# Mutating a minibinder against CmtR

The target is the HTH-type transcriptional regulator CmtR.

Target sequence: MLTCDVRESALARLGRALADPTRCRILVALLDGVCYPGQLASHLGLTRSNVSNHLSCLRGCGLVVASYEGRQVRYALADSHLARALSELVQVVLAVDTGQPCGGEQTTFGDKDDVPASR

Starting binder: SPRRQRQLDAIIARLLARLLEAREKARRTGDQEQFERDVAGAFARFADDLERHIEEGRREAAAQQQ

Backbone model:
């Protein structure tokens, strides 16, 4: 009962955090090892203030942690179980983006479909 | 309780259904930005449903104390 309520509340907080496309993109980038706010901003095409606001929200929710390295702040996912859960969700997303051409790896054209031209 | 477990299962099932619908739509359209919005929307609804589920549980517990 108390354990169920705590777990349901944690799931609700996670769902709310993922209810924003920008936060989802930030979390995926952190999973891929992009850990500095400036890199996240450049990688995602966002302003640094926008990224910082989202990181502050994610840290307040307990989903990311900050480590200070002199003048830089490194962000990482707070927990390895969170990283695994996000990795599984990325499989759903990547299945769309992997749009592999027909016969991709199994054909291994050797010289590809395009003639060995200079393109 | 069995009723509350069935309600939680339904909330999770709706999330999964919406994620699968978003993936299938994205496969047909190739629209990555719409996919990201649809995924975020699915999680927004999941959070709304779960918050309601939690509040209903609290109200039921309070009523039983009266």

All structures and binding effects described here are computed predictions, and none has been measured.

## A47W

Problem: What happens when A47, in the binder's second helix, becomes tryptophan?

Solution: The mutant is predicted to bind far more weakly. A47 lies against the target's G15 and R16, whereas the tryptophan version cannot be placed reliably on the target. Alanine facing glycine lets two helices approach closely, probably leaving no room for a double ring. The starting binder remains the working design.

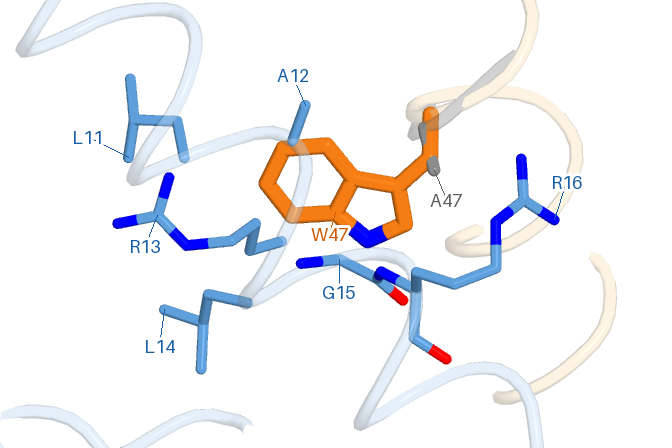
A47W laid onto the earlier design's pose, with the old side chain gray, the new one orange and target residues L11 to R16 blue. The close-ups each come from a single predicted structure, whose polar contacts are dashed; the text counts only contacts that most of the models share.

## F43Y

Problem: How does a hydroxyl on the ring, added by F43Y in helix 2, affect the binder?

Solution: Predicted binding is greatly reduced. F43 nestles among the target's G15, L18, A19 and L89, but with tyrosine no dependable binding arrangement emerges. This nonpolar patch likely offers the hydroxyl neither space nor a hydrogen-bond partner. F43 stays.

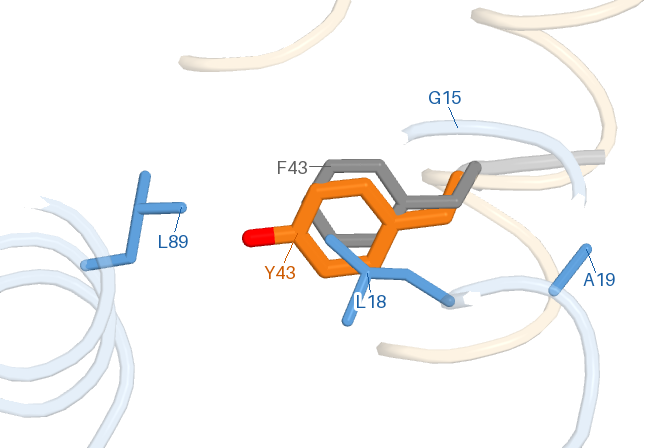
F43Y with target residues G15, L18, A19 and L89.

## D48A

Problem: What follows when D48A removes a negative charge from helix 2?

Solution: The mutation is predicted to impair binding. D48 forms a salt bridge with the target's R16, which alanine only grazes. Losing that charge pairing is the likely cost, and the working design keeps D48.

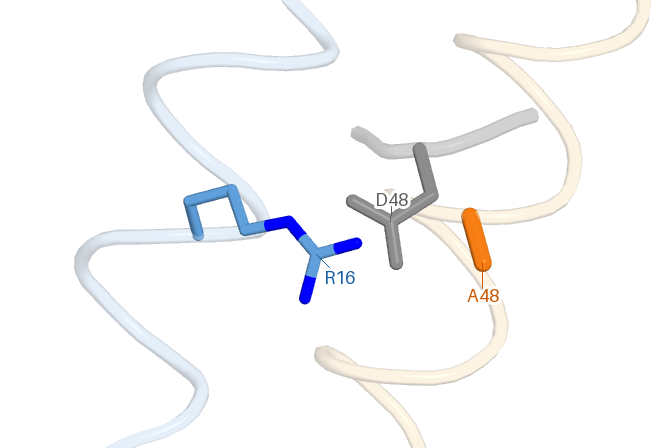
D48A with the target's R16.

## R23E

Problem: R23E reverses a charge in the binder's first helix. What is the effect?

Solution: The predicted effect is strongly negative. R23 rests against V96 in a target loop, and the glutamate mutant has no well-defined position on the target. Arginine's long hydrocarbon stem may suit this nonpolar stretch better than a shorter acid does, though that contact alone hardly explains so large a loss. R23 is retained.

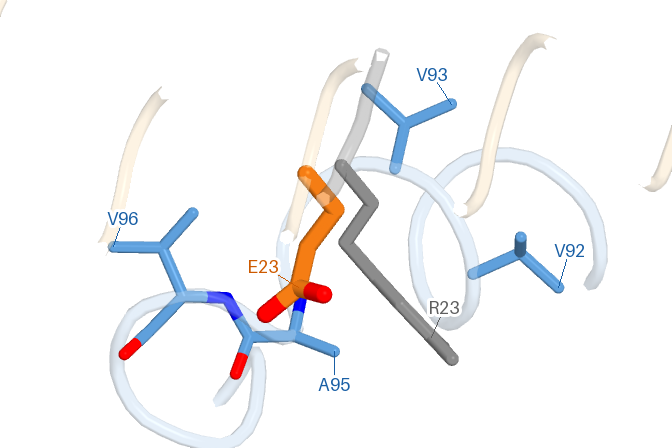
R23E with target residues V92, V93, A95 and V96.

## I54L

Problem: Does it matter if I54, late in helix 2, becomes its isomer leucine?

Solution: Predicted binding is essentially unchanged. Isoleucine leans on the target's E8; leucine does too and also reaches S9, while the binder's R23 picks up the target's A95. The site seems to accept either branching pattern, and the extra contacts bring no clear benefit. I54 stays.

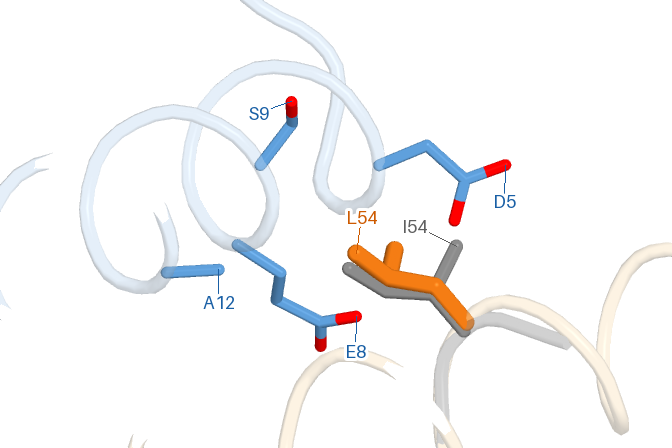
I54L with target residues D5, E8, S9 and A12.

## I54R

Problem: What about arginine at the same position?

Solution: I54R is predicted to bind much more weakly. Isoleucine's contact with the target's E8 might suggest a chance for a salt bridge, yet the mutant's placement becomes uncertain altogether. Since leucine is tolerated, the position probably needs a compact hydrophobic group against the nonpolar part of E8. The mutation is dropped.

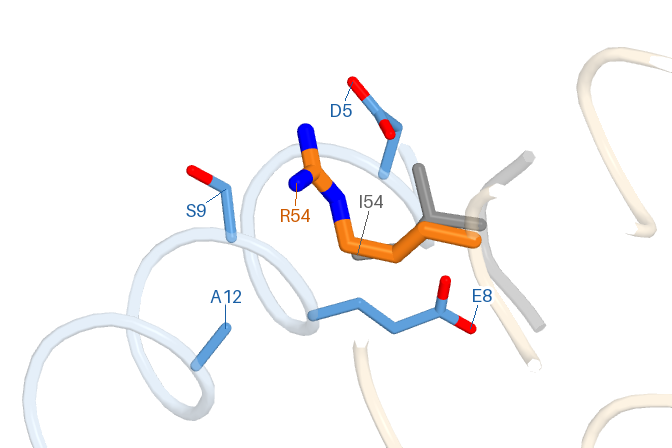
I54R with target residues D5, E8, S9 and A12.

## F43S

Problem: How does the binder respond when F43S puts a small polar residue in helix 2?

Solution: The mutation is predicted to impair binding severely. Phenylalanine covers the target's G15, L18, A19 and L89, and with serine there is no trustworthy model of the complex. Serine presumably leaves this patch unfilled. Together with F43Y, this suggests a need for a side chain both large and wholly nonpolar, so F43 remains.

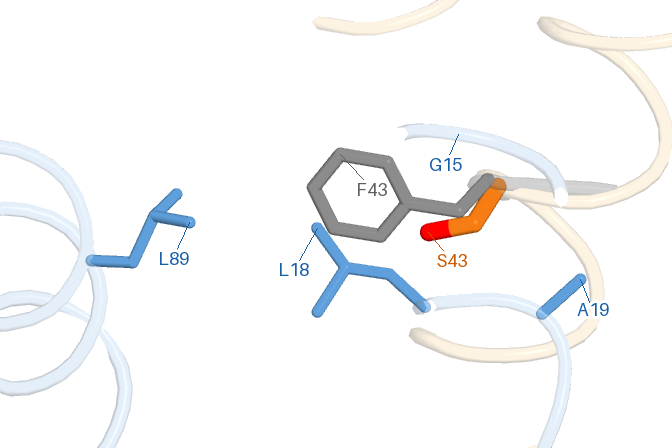
F43S laid onto the earlier design's pose, with target residues G15, L18, A19 and L89.

## A40N

Problem: What does an amide do in place of a methyl group, as in A40N on helix 2?

Solution: This mutant is predicted to bind more tightly. Alanine touches the target's A19, D20 and P21. Asparagine gives up D20, keeps A19 and P21, and hydrogen-bonds to the backbone of L18. Carbonyls near the end of a helix often lack partners, so satisfying one plausibly explains the gain. A40N enters the working design.

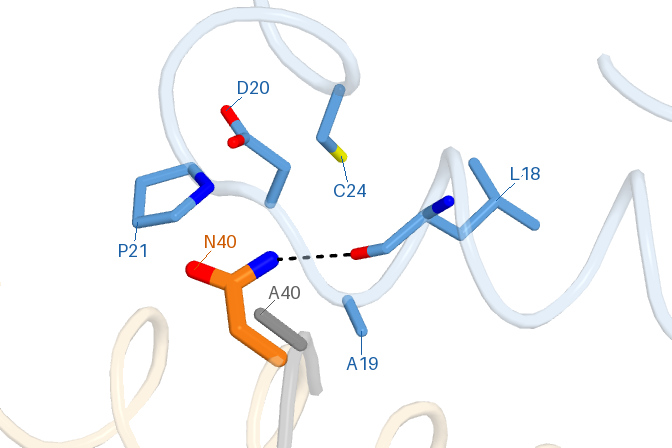
A40N with target residues L18, A19, D20, P21 and C24.

## F35H

Problem: F35H puts a smaller, polar ring in helix 2. How does it fare?

Solution: Predicted binding is improved. In the working design, F35 sits against the target's V93 and V96. Histidine instead makes a hydrogen bond to the V93 backbone and touches A95. A target helix gives way to a loop here, and a well-placed polar ring appears to be worth more than the nonpolar contacts it replaces. F35H is carried forward alongside A40N.

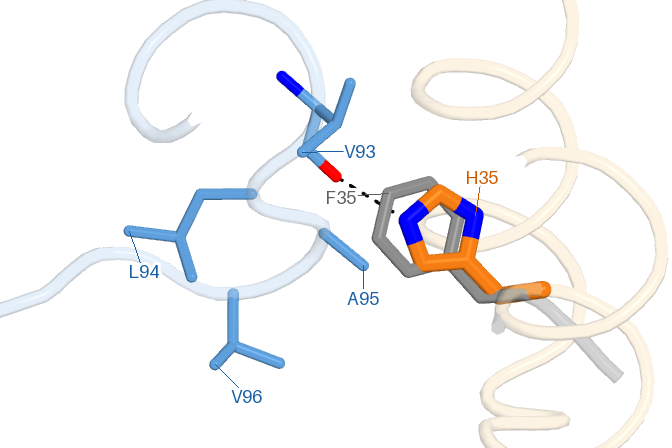
F35H with target residues V93, L94, A95 and V96.

## R28E

Problem: What does the charge reversal R28E, near the end of helix 1, do?

Solution: The predicted effect is neutral. Neither arginine nor glutamate makes lasting contact with the target, which probably explains why charge matters so little here. The working design keeps R28.

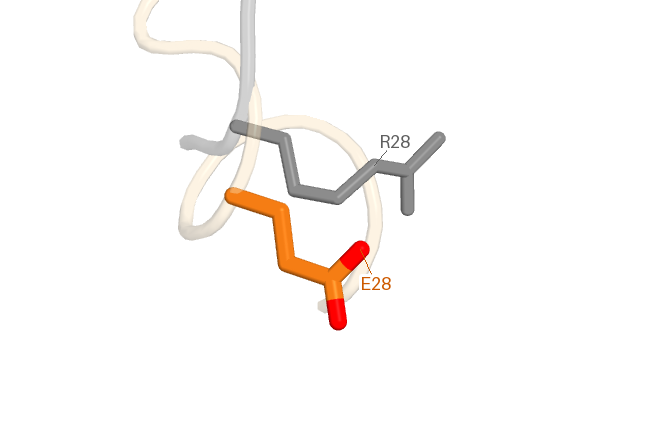
R28E, with no target residue close enough to be drawn.

## R23W

Problem: How does a broad aromatic side chain in helix 1, from R23W, compare?

Solution: Predicted binding is sharply reduced. In the present working design, R23 hydrogen-bonds to the backbone of the target's V92 and lies along L94. Tryptophan trades these for contact with V93, and the binder's distant L50 loses the target's E8, hinting at a shifted fit. Arginine's long, flexible reach and donor tip seem important, as neither tryptophan nor glutamate offers that combination. R23 stays.

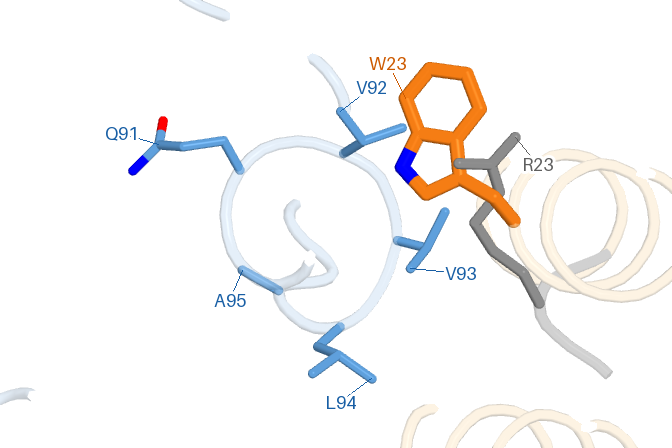
R23W with target residues Q91 to A95.

## E51Q

Problem: E51Q keeps a helix 2 side chain's shape but removes its charge. What results?

Solution: The mutant is predicted to bind far more weakly. E51 forms a salt bridge with the target's R16, while glutamine has no persistent target contact; the binder's L50 also slips away from the target's E8. With size nearly constant, charge is the likely cause. The predicted loss exceeds that for D48A, and E51 is kept.

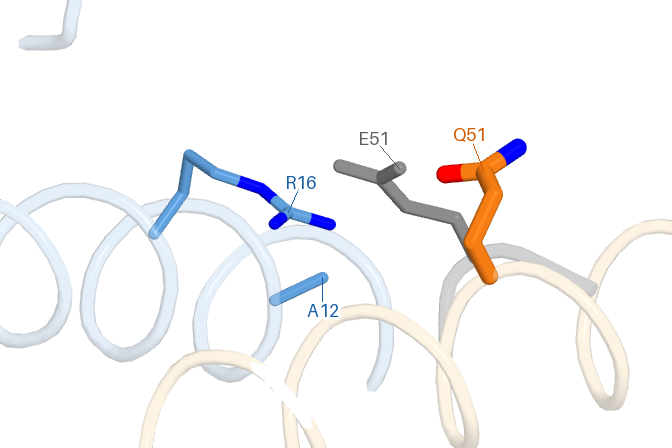
E51Q with target residues A12 and R16.

## L50I

Problem: What happens when L50I moves a branch point closer to the backbone of helix 2?

Solution: Predicted binding stays about the same. Leucine meets the target's E8, L11 and A12, and isoleucine retains only A12. The narrower footprint has no evident cost, suggesting some latitude in hydrophobic shape here. The working design continues with L50.

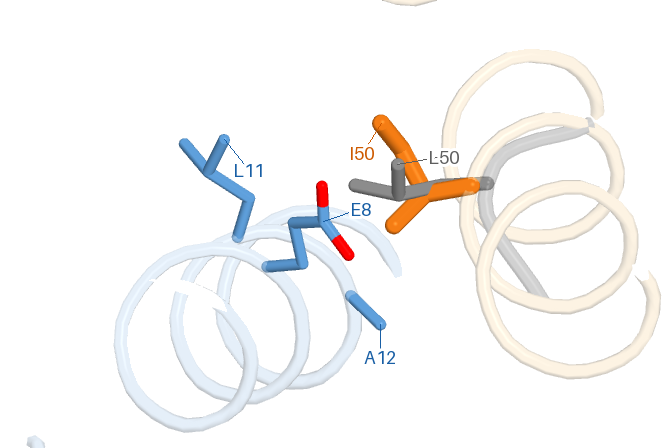
L50I with target residues E8, L11 and A12.

## A17S/Q32Y/A44G/L50V

Problem: What is the combined effect of A17S in helix 1 with Q32Y, A44G and L50V in helix 2?

Solution: Together they are predicted to improve binding. Position 17 stays clear of the target as either residue. Q32 only brushes the target's A95, whereas tyrosine settles against A95 and V96. A44 lightly touches the target's R16 and A19, and glycine adds equally faint contact with G15. V50 keeps leucine's contacts with the target's E8 and A12 but releases L11. Elsewhere, the binder's E36 gains a salt bridge to the target's R25.

An aromatic ring covering a nonpolar loop could help, as could the new charge pair, but no mutant separates these mutations, so none can take the credit. All four join the working design.

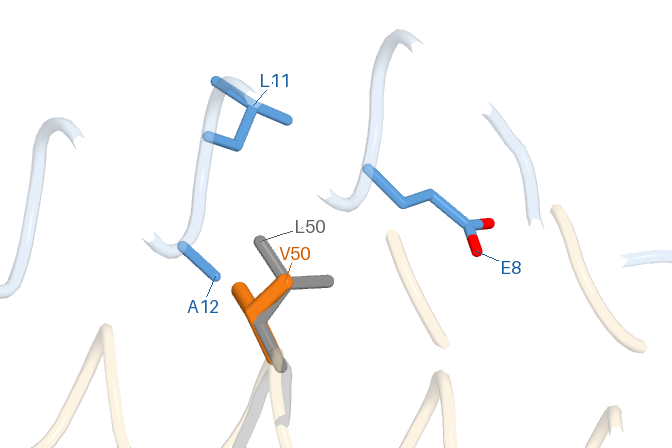
L50V with target residues E8, L11 and A12.

## Q65E

Problem: Does Q65E, which adds a negative charge near the binder's C-terminus, make a difference?

Solution: Predicted binding is practically unaffected. This end of helix 2 does not engage the target consistently with either residue, so the charge presumably has no partner to attract or repel. Q65 stays.

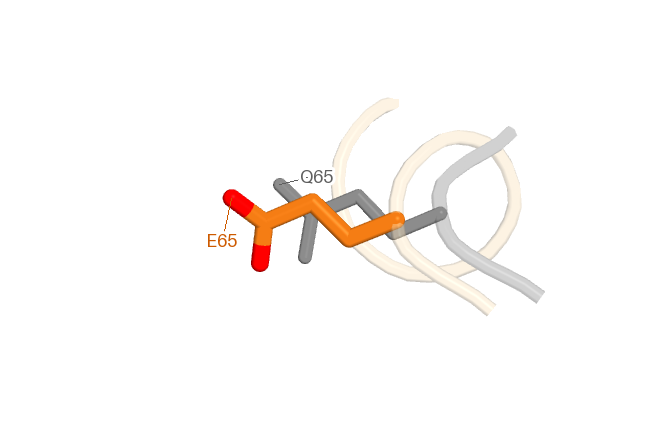
Q65E with the old binder laid onto the new pose and no target residue close enough to be drawn.

## L8M

Problem: What comes of L8M, which puts an unbranched side chain early in helix 1?

Solution: The mutant is predicted to bind about as tightly as the working design. Leucine skims the target's E8 and L11, while methionine makes fuller contact with E8 alone. This looks like an even exchange at the edge of the interface, and L8 is retained.

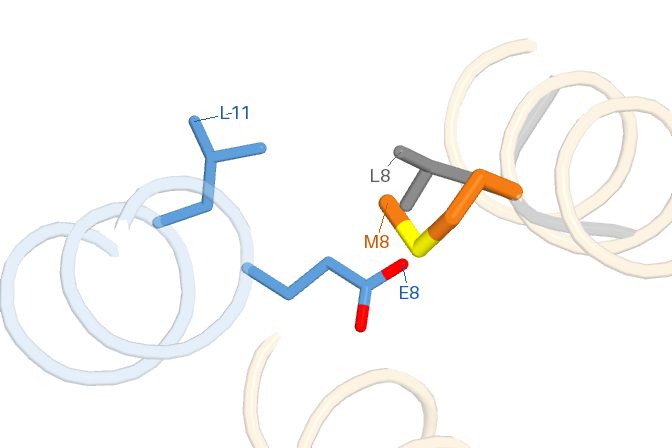
L8M with target residues E8 and L11.

## H35W

Problem: How does enlarging the ring at position 35 of helix 2, with H35W, affect the design?

Solution: The predicted effect is negative, and large. Tryptophan still touches the target's V93 but lacks histidine's hydrogen bond to its backbone, and the binder's R27 and Y32 both lose the target's A95. Although tryptophan has a donor, its bulk probably misplaces it and pushes the loop away. Across phenylalanine, histidine and tryptophan, the predictions favor the small ring that makes the bond. H35 stays.

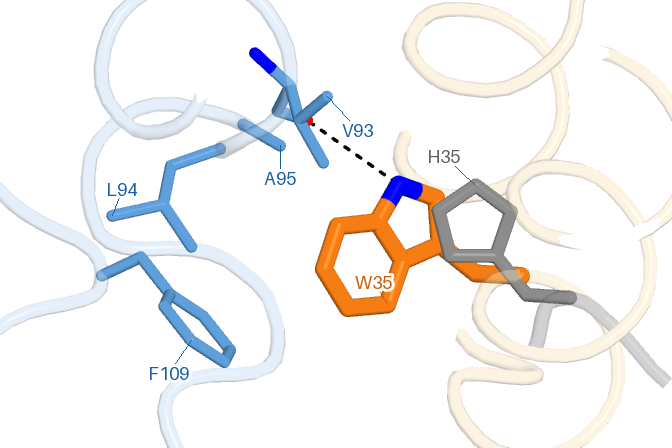
H35W with target residues V93, L94, A95 and F109.

## The final design

The best design overall carries A17S/Q32Y/F35H/A40N/A44G/L50V. It is predicted to bind far more tightly than the starting binder, with a confidently modelled interface.

Final sequence: SPRRQRQLDAIIARLLSRLLEAREKARRTGDYEQHERDVNGAFGRFADDVERHIEEGRREAAAQQQ

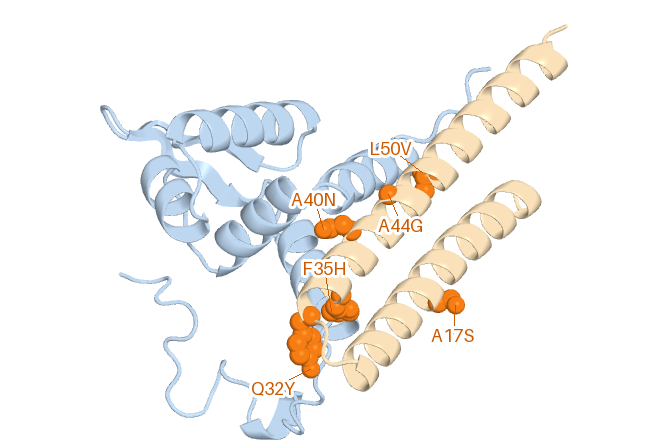
The whole final complex, with the target pale blue, the binder pale orange and side chains that differ from the start as orange spheres.

## What CmtR wants from a binder

At the center, the predictions favor a close fit of helix 2 against the target: phenylalanine at binder position 43 over the target's G15, L18, A19 and L89, and a small alanine at 47 against G15 and R16. They favor acids at 48 and especially 51 to pair with the target's R16. Aliphatic residues suit 50 and 54, near the target's E8 and A12, with some freedom of shape.

Where target helices end, the predictions favor side chains that hydrogen-bond to backbone: the binder's N40 to L18, H35 to V93 and R23 to V92. The binder's Y32 against A95 and V96, and its salt bridges from E36 to R25 and from R4 to E8, also feature in the model, though their individual worth is untested.

The predictions argue against tryptophan at binder positions 23, 35 and 47, tyrosine or serine at 43, glutamate at 23, arginine at 54, and neutralizing either partner of the target's R16. Changing charge away from the interface, at 28 or 65, makes little predicted difference.